Engineer: What is the target, and where does the binder sit?

Analyst: The target is a non-specific serine/threonine protein kinase from Lactuca, possibly just one domain of it. The binder, a nanobody, sits against a short strand, the surrounding loops and a bit of helix. All structures and binding effects discussed here are computed predictions, not measurements.

Engineer: The target sequence is: MEMDMTPHENRDKSVGPIPSELGKLKSLTDFKVNNNQISGSIPPEFGNLTQLQRLDMSSNHLIGEIPKEFGKMKRVLYLSLAANQLSDGIPLKLGFCELLEVLDISKNRLNGSIPGSIGQ

The starting nanobody is: EVQLQASGGGLVQAGGSLRLSCAASGRITPSSVIAWFRQAPGKEREFVTAILLANGRTSYTDSVKGRFTISRDNAKNTVYLEMNSLKPEDTAVYYCATTQVYRRDRAASLEYYEYWGQGTQVTVSS

Structure prediction before any mutation:
Amino acid sequence: MEMDMTPHENRDKSVGPIPSELGKLKSLTDFKVNNNQISGSIPPEFGNLTQLQRLDMSSNHLIGEIPKEFGKMKRVLYLSLAANQLSDGIPLKLGFCELLEVLDISKNRLNGSIPGSIGQ
Amino acid sequence: EVQLQASGGGLVQAGGSLRLSCAASGRITPSSVIAWFRQAPGKEREFVTAILLANGRTSYTDSVKGRFTISRDNAKNTVYLEMNSLKPEDTAVYYCATTQVYRRDRAASLEYYEYWGQGTQVTVSS
Repeated sequence: MEMDMTPHENRDKSVGPIPSELGKLKSLTDFKVNNNQISGSIPPEFGNLTQLQRLDMSSNHLIGEIPKEFGKMKRVLYLSLAANQLSDGIPLKLGFCELLEVLDISKNRLNGSIPGSIGQ
Repeated sequence: EVQLQASGGGLVQAGGSLRLSCAASGRITPSSVIAWFRQAPGKEREFVTAILLANGRTSYTDSVKGRFTISRDNAKNTVYLEMNSLKPEDTAVYYCATTQVYRRDRAASLEYYEYWGQGTQVTVSS
């Protein structure tokens, strides 16, 4: 099952939080909500989507940490959370996503074990 | 913006070992890849090895497998290349490079990397 909610030229951008109930859609293989105005934190329940191959939540207003439960998505090939306001470190359990072909978590506020610049 | 500083090169006899360091500063993220390339005189710059900082996944060109090991120390934002069983063919200037988006199939492509360090010379005598 694929869910693609990306905006097109003649459509409104999505707003509000991602419902945690979407983590119950166990047959979901593709989830794309990139380039919207989605807010709030990433639901940890998305880790239950063990058939997921593509996750793109990039270019939104997401906050909080990347859920450690994402390490359960053993089939994920494409993971982008770029261009949000995600914070703190990357969960060690993302190492369990061994099939990854693309990982993009750039343009966030992630500051795990890698020091950032101060005042520069 | 990212700055990379490669060090640890030198002169060594065939069969010997060297350890190179690539210290990174600036905007490094866990999705960043740090790679080593090398360029022998008169030859094109070629891929040696790469590591994904987030989980330590590595790739190696065939000619160095079993002899070279890439590793990371995320606390120091430093990547190491341990080179063992060195051969005269390994003589080159070694460069480290980085990019912020991991793409598994692009590790050996020069165009994939956004930032490059200064090289460090490795010379292996027979």

Numbering runs sequentially along each chain, without an antibody scheme. How do they meet?

Analyst: In the binder's CDR3, Y102 and R104 make backbone hydrogen bonds with target L103 and E101, while V101 rests on target D104. CDR1 covers target I90, L103 and I105, and CDR2 reaches target G95 and the loop around E98. Each trial changes the parent, meaning the best design so far.

Engineer: What does R104E in CDR3 do?

Analyst: It is predicted to be deleterious. Arginine lies against target E101, forms a salt bridge with it and hydrogen-bonds to the backbone of target E98 and L100. Glutamate keeps only the backbone bond to E101, the binder moves, and its R57 stops resting on target E98. Placing an acid beside an acidic loop probably causes repulsion.

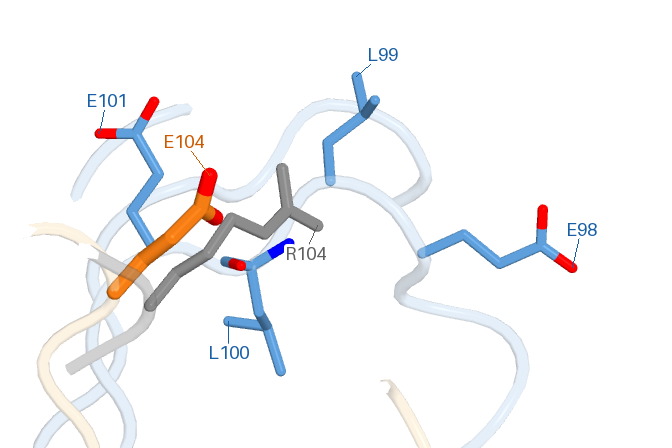
R104E beside target E98 to E101, with the old side chain gray, the new one orange and target residues blue. Throughout, dashed lines are the polar contacts of just the one model drawn; a bond that most other predictions lack is treated as absent in the text.

Engineer: And T29I, in CDR1?

Analyst: The modelled interface improves. Threonine has no consistent partner, whereas isoleucine settles against target I105 and S106. Burying more hydrophobic surface plausibly outweighs the loss of binder R104's hydrogen bond to the target E98 backbone. T29I is carried forward.

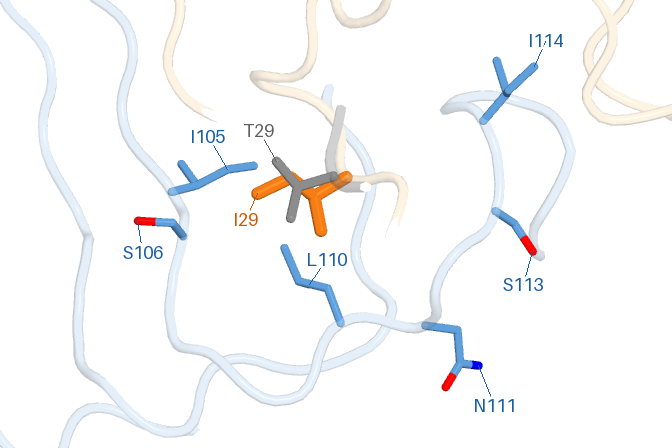
T29I with nearby target residues, including I105, S106 and L110.

Engineer: How does S31P fare in the same loop?

Analyst: It is computed to be unfavorable. Serine touches target L103 and I105 and hydrogen-bonds to the I105 backbone. Proline holds no lasting contact, and binder I29 and P30 also come away from target I105, with I29 leaving S106 too. The rigid ring may distort the loop.

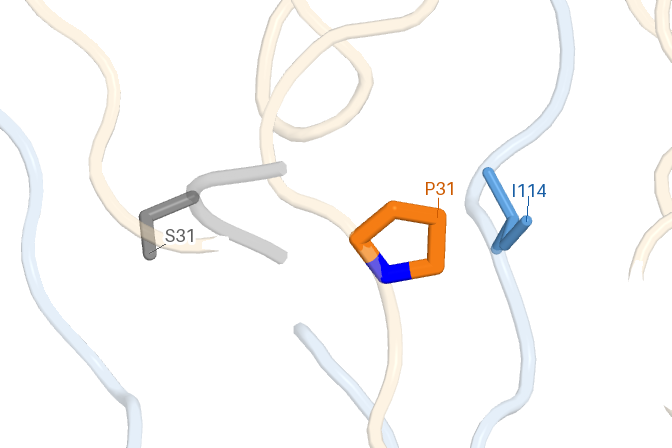
S31P near target I114, with the old binder laid onto the new pose.

Engineer: What about L53Y in CDR2?

Analyst: That substitution is predicted to be neutral. Leucine sits against target I114, while tyrosine only grazes G112 and I114. The larger ring seems to find nothing extra to grip, and the parent keeps leucine.

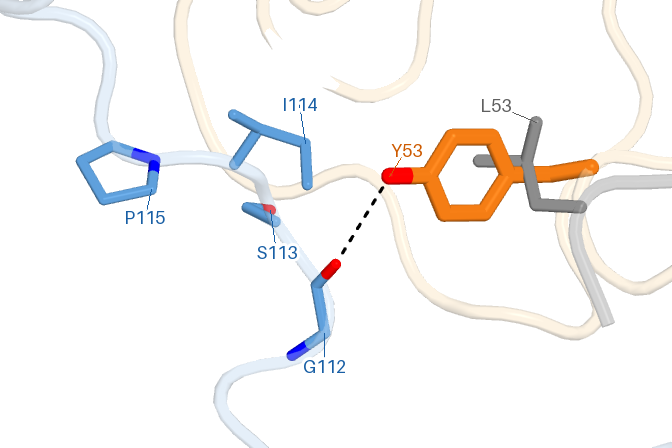
L53Y beside target G112 to P115.

Engineer: Back in CDR3, what happens with R104W?

Analyst: The design is far less likely to bind, by the model. Arginine offers target E101 a salt bridge, packing and a backbone bond. With tryptophan, the binder cannot be placed reliably, so its contacts are unknown. A bulky, uncharged ring presumably suits this acidic patch poorly.

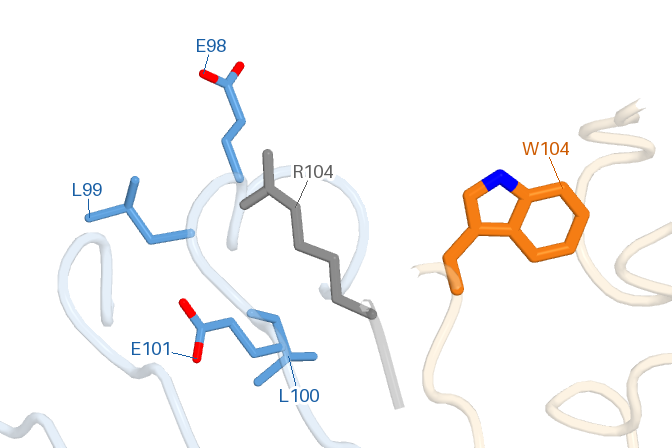
R104W with target E98, L99, L100 and E101.

Engineer: And Y102M, also in CDR3?

Analyst: It is predicted to diminish binding. Both side chains lie along target L100 through L103, and the backbone bond to L103 survives. Binder R103 even gains contact with target V102. The contacts don't explain the result, though a flat ring may cover the strand better than flexible methionine.

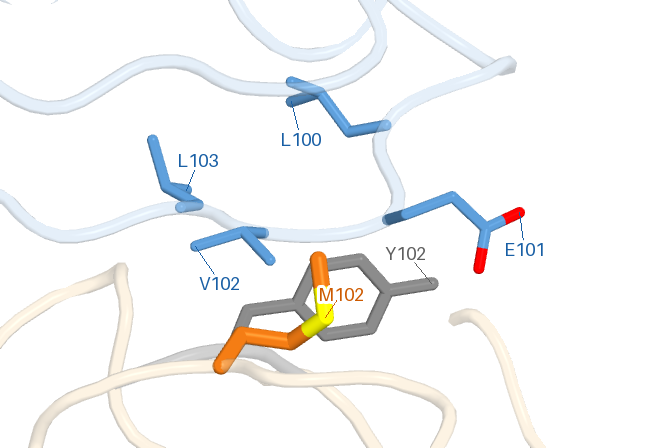
Y102M alongside target L100 to L103.

Engineer: What comes of P30A in CDR1?

Analyst: It is computed to be favorable, and joins T29I in the parent. Proline touches target I90, I105 and P115, whereas alanine merely brushes L103 and I105. Reduced contact doesn't account for a gain, but removing proline's backbone constraint might let the loop sit more comfortably.

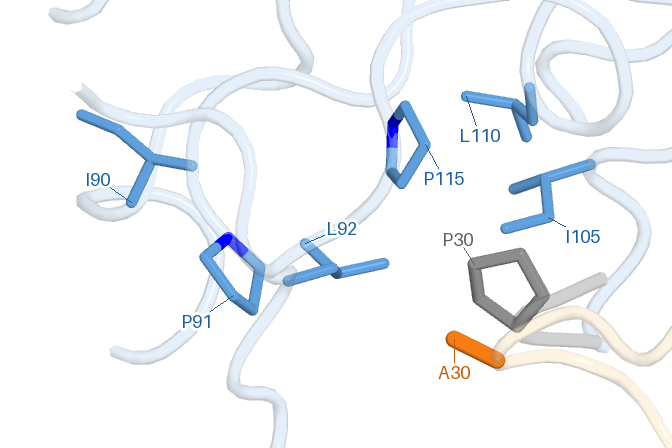
P30A amid target residues including I90, I105 and P115.

Engineer: How about R104N in CDR3?

Analyst: The modelled interface deteriorates. Asparagine preserves the backbone bond and packing with target E101, but an ordinary hydrogen bond replaces the salt bridge. Together with the glutamate and tryptophan trials, this suggests that the position needs arginine's positive charge and reach.

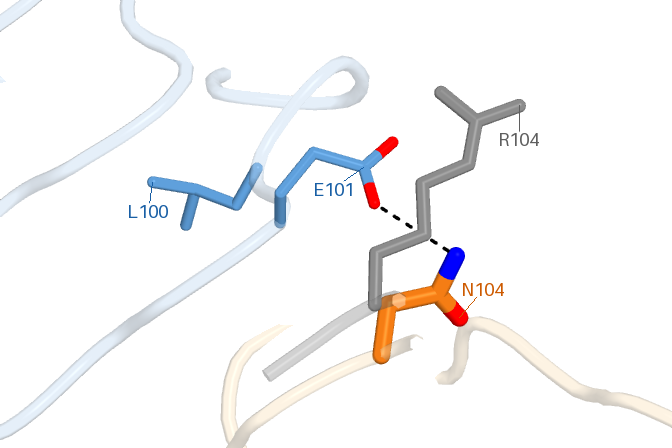
R104N next to target L100 and E101.

Engineer: What does Q100L do, earlier in that loop?

Analyst: It is predicted to be strongly deleterious. Glutamine only skims target S106, and leucine finds no stable partner. The binder repositions, bringing its framework residue N74 against target I114. So faint an original contact cannot explain so large an effect; glutamine may help support the shape of CDR3.

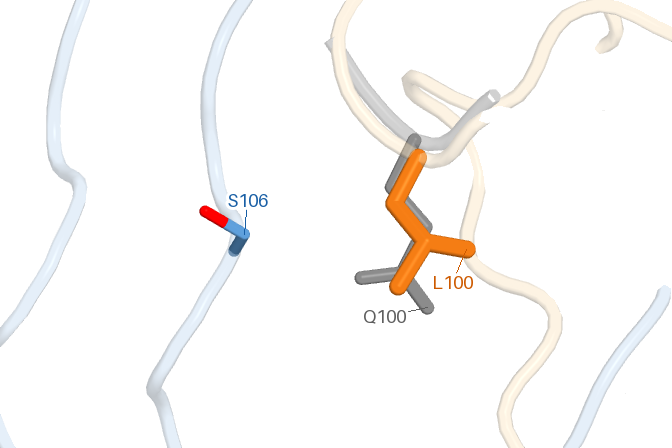
Q100L near target S106.

Engineer: And T58A in CDR2?

Analyst: Predicted binding is essentially unchanged. Neither threonine nor alanine engages the target consistently, so the trimmed atoms probably contribute little to the interface. The parent retains threonine.

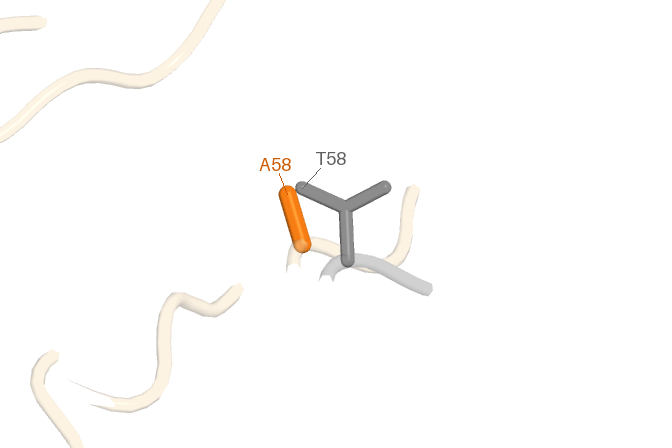
T58A, with no target residue close enough to be drawn.

Engineer: Staying in CDR2, what about A54L?

Analyst: It is predicted to boost binding. Alanine touches target L94, and leucine extends across both L94 and G95 in the helix. Binder N55 gains a hydrogen bond to the target G95 backbone, while binder N74 meets target I114 and bonds to the P115 backbone. The larger hydrophobic side chain appears to help seat this whole face. A54L is kept alongside T29I and P30A.

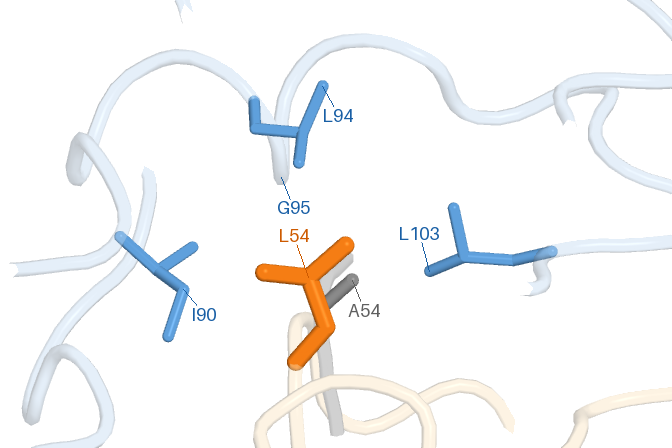
A54L with target I90, L94, G95 and L103.

Engineer: How does Y102N in CDR3 turn out?

Analyst: The modelled interface deteriorates sharply. Asparagine keeps the packing and backbone bond with target L103 and adds a hydrogen bond to the E101 backbone, but gives up tyrosine's packing against target L100, E101 and V102. Binder R103 again picks up target V102. Since methionine costs less, broad nonpolar coverage seems to matter more here than an added polar bond.

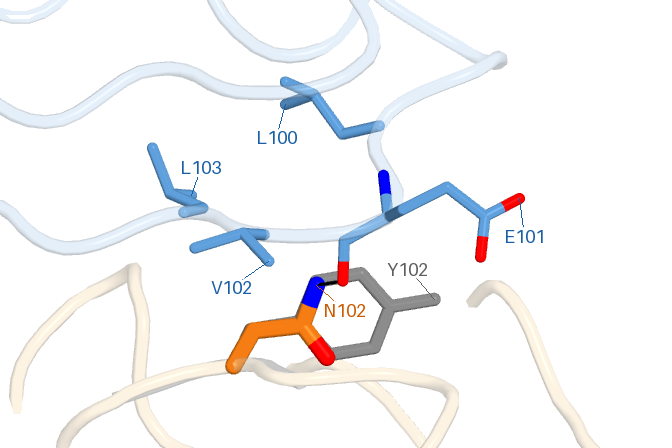
Y102N alongside target L100 to L103.

Engineer: What is the effect of L53A in CDR2?

Analyst: The design is less likely to bind, by the model. Alanine still touches target I114, as leucine does, so that contact alone gives no explanation. Elsewhere, binder N74 and R104 gain bonds to the backbone of target I114 and L100, respectively, but R104 loses its salt bridge with target E101. The cost may therefore be indirect.

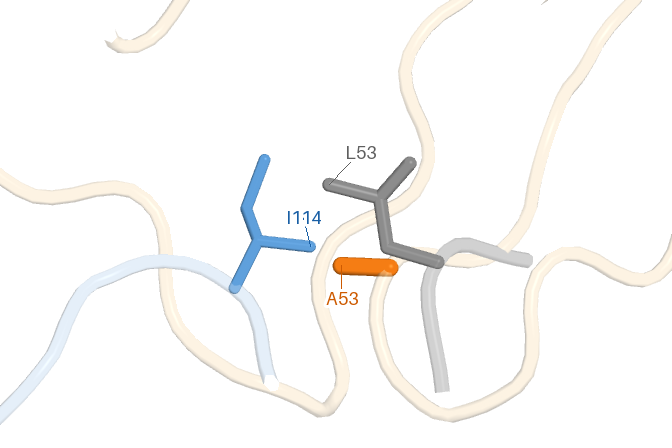
L53A beside target I114.

Engineer: And L54G, next door?

Analyst: It is computed to be highly unfavorable. Leucine's contacts with target L94 and G95 vanish, leaving glycine just brushing L92. The binder changes position: its L53 and N74 leave target I114, and its N55 loses the bond to target G95. Binder R57 and R104 gain bonds to the backbone of the target loop around E98, without making up the difference. Across glycine, alanine and leucine, hydrophobic bulk appears to anchor this spot.

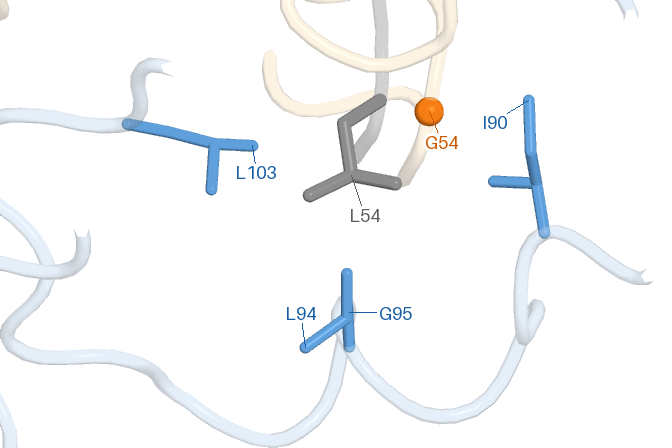
L54G with target I90, L94, G95 and L103.

Engineer: What does S31P do in CDR1 of the current parent?

Analyst: It is predicted to diminish binding here too. This time proline keeps serine's contacts with target L103 and I105, and binder I28 and N74 gain contact with target I114 and P115. However, binder I29 leaves target S106, and binder Y102 leaves target V102. Both proline trials disturb I29, which points to an effect on loop shape.

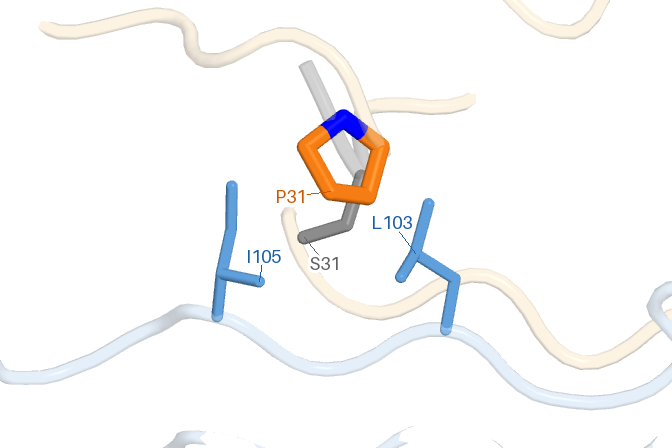
S31P next to target L103 and I105.

Engineer: How about V101T in CDR3?

Analyst: That is computed to be unfavorable. Threonine rests on target D104 as valine does and adds a hydrogen bond to it, while binder R103 gains contact with target V102. The contacts alone don't explain the decline. Perhaps stripping water from the hydroxyl costs more than the new bond returns.

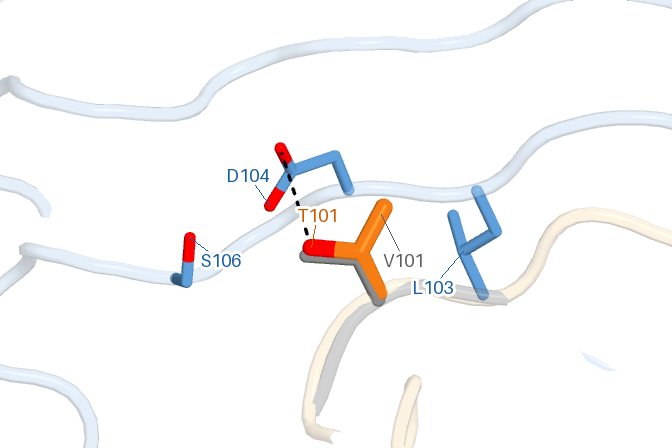
V101T with target L103, D104 and S106.

Engineer: And I28M in CDR1?

Analyst: It is predicted to be neutral. Both side chains make only glancing contact with target G112 and I114, so exchanging one hydrophobic residue for another probably changes little at this edge. Isoleucine stays.

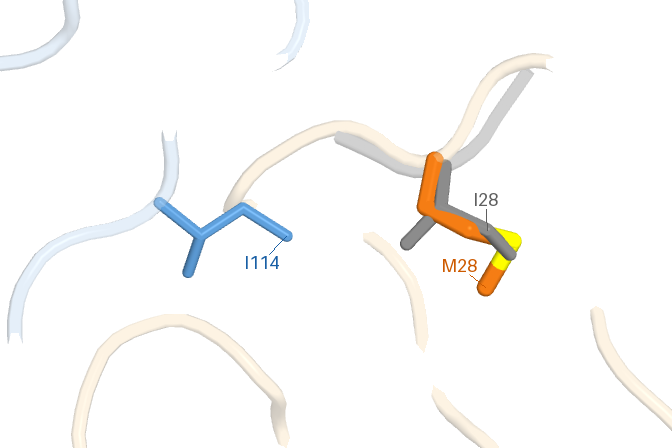
I28M near target I114.

Engineer: Which design comes out best overall?

Analyst: The one carrying T29I, P30A and A54L. By the model, it is far more likely to bind than the starting nanobody, and its interface is predicted with confidence. Its sequence is: EVQLQASGGGLVQAGGSLRLSCAASGRIIASSVIAWFRQAPGKEREFVTAILLLNGRTSYTDSVKGRFTISRDNAKNTVYLEMNSLKPEDTAVYYCATTQVYRRDRAASLEYYEYWGQGTQVTVSS

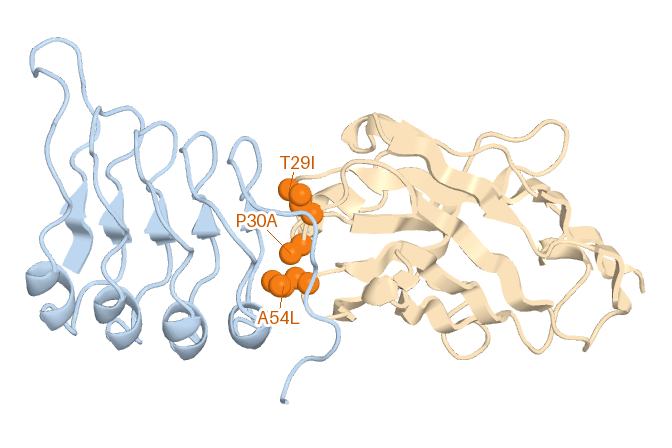
The whole final complex, with the target pale blue, the binder pale orange and the side chains changed by T29I, P30A and A54L as orange spheres.

Engineer: So what does this target want from a binder?

Analyst: The predictions favor a CDR3 that pairs its backbone with target E101 and L103. On the binder, that loop does best with long, positive R104 for target E101, aromatic Y102 spread across target L100 to L103, and nonpolar V101 against target D104.

Around it, they favor hydrophobic side chains: binder I29 against target I105 and S106, binder L54 against target L94 and G95, and something as substantial as leucine at binder position 53, near target I114. In CDR1, small residues are preferred at 30 and 31, with alanine ending up against target I90 and serine against target L103 and I105. Binder R27, N55, R57 and N74 add hydrogen bonds to the target backbone, although no trial tests them directly.

The predictions argue against proline at binder positions 30 and 31, removing or reversing the charge at 104, shrinking 53, 54 or 102, and replacing Q100 with leucine. They also discourage trading nonpolar surface for a hydrogen bond at binder positions 101 and 102.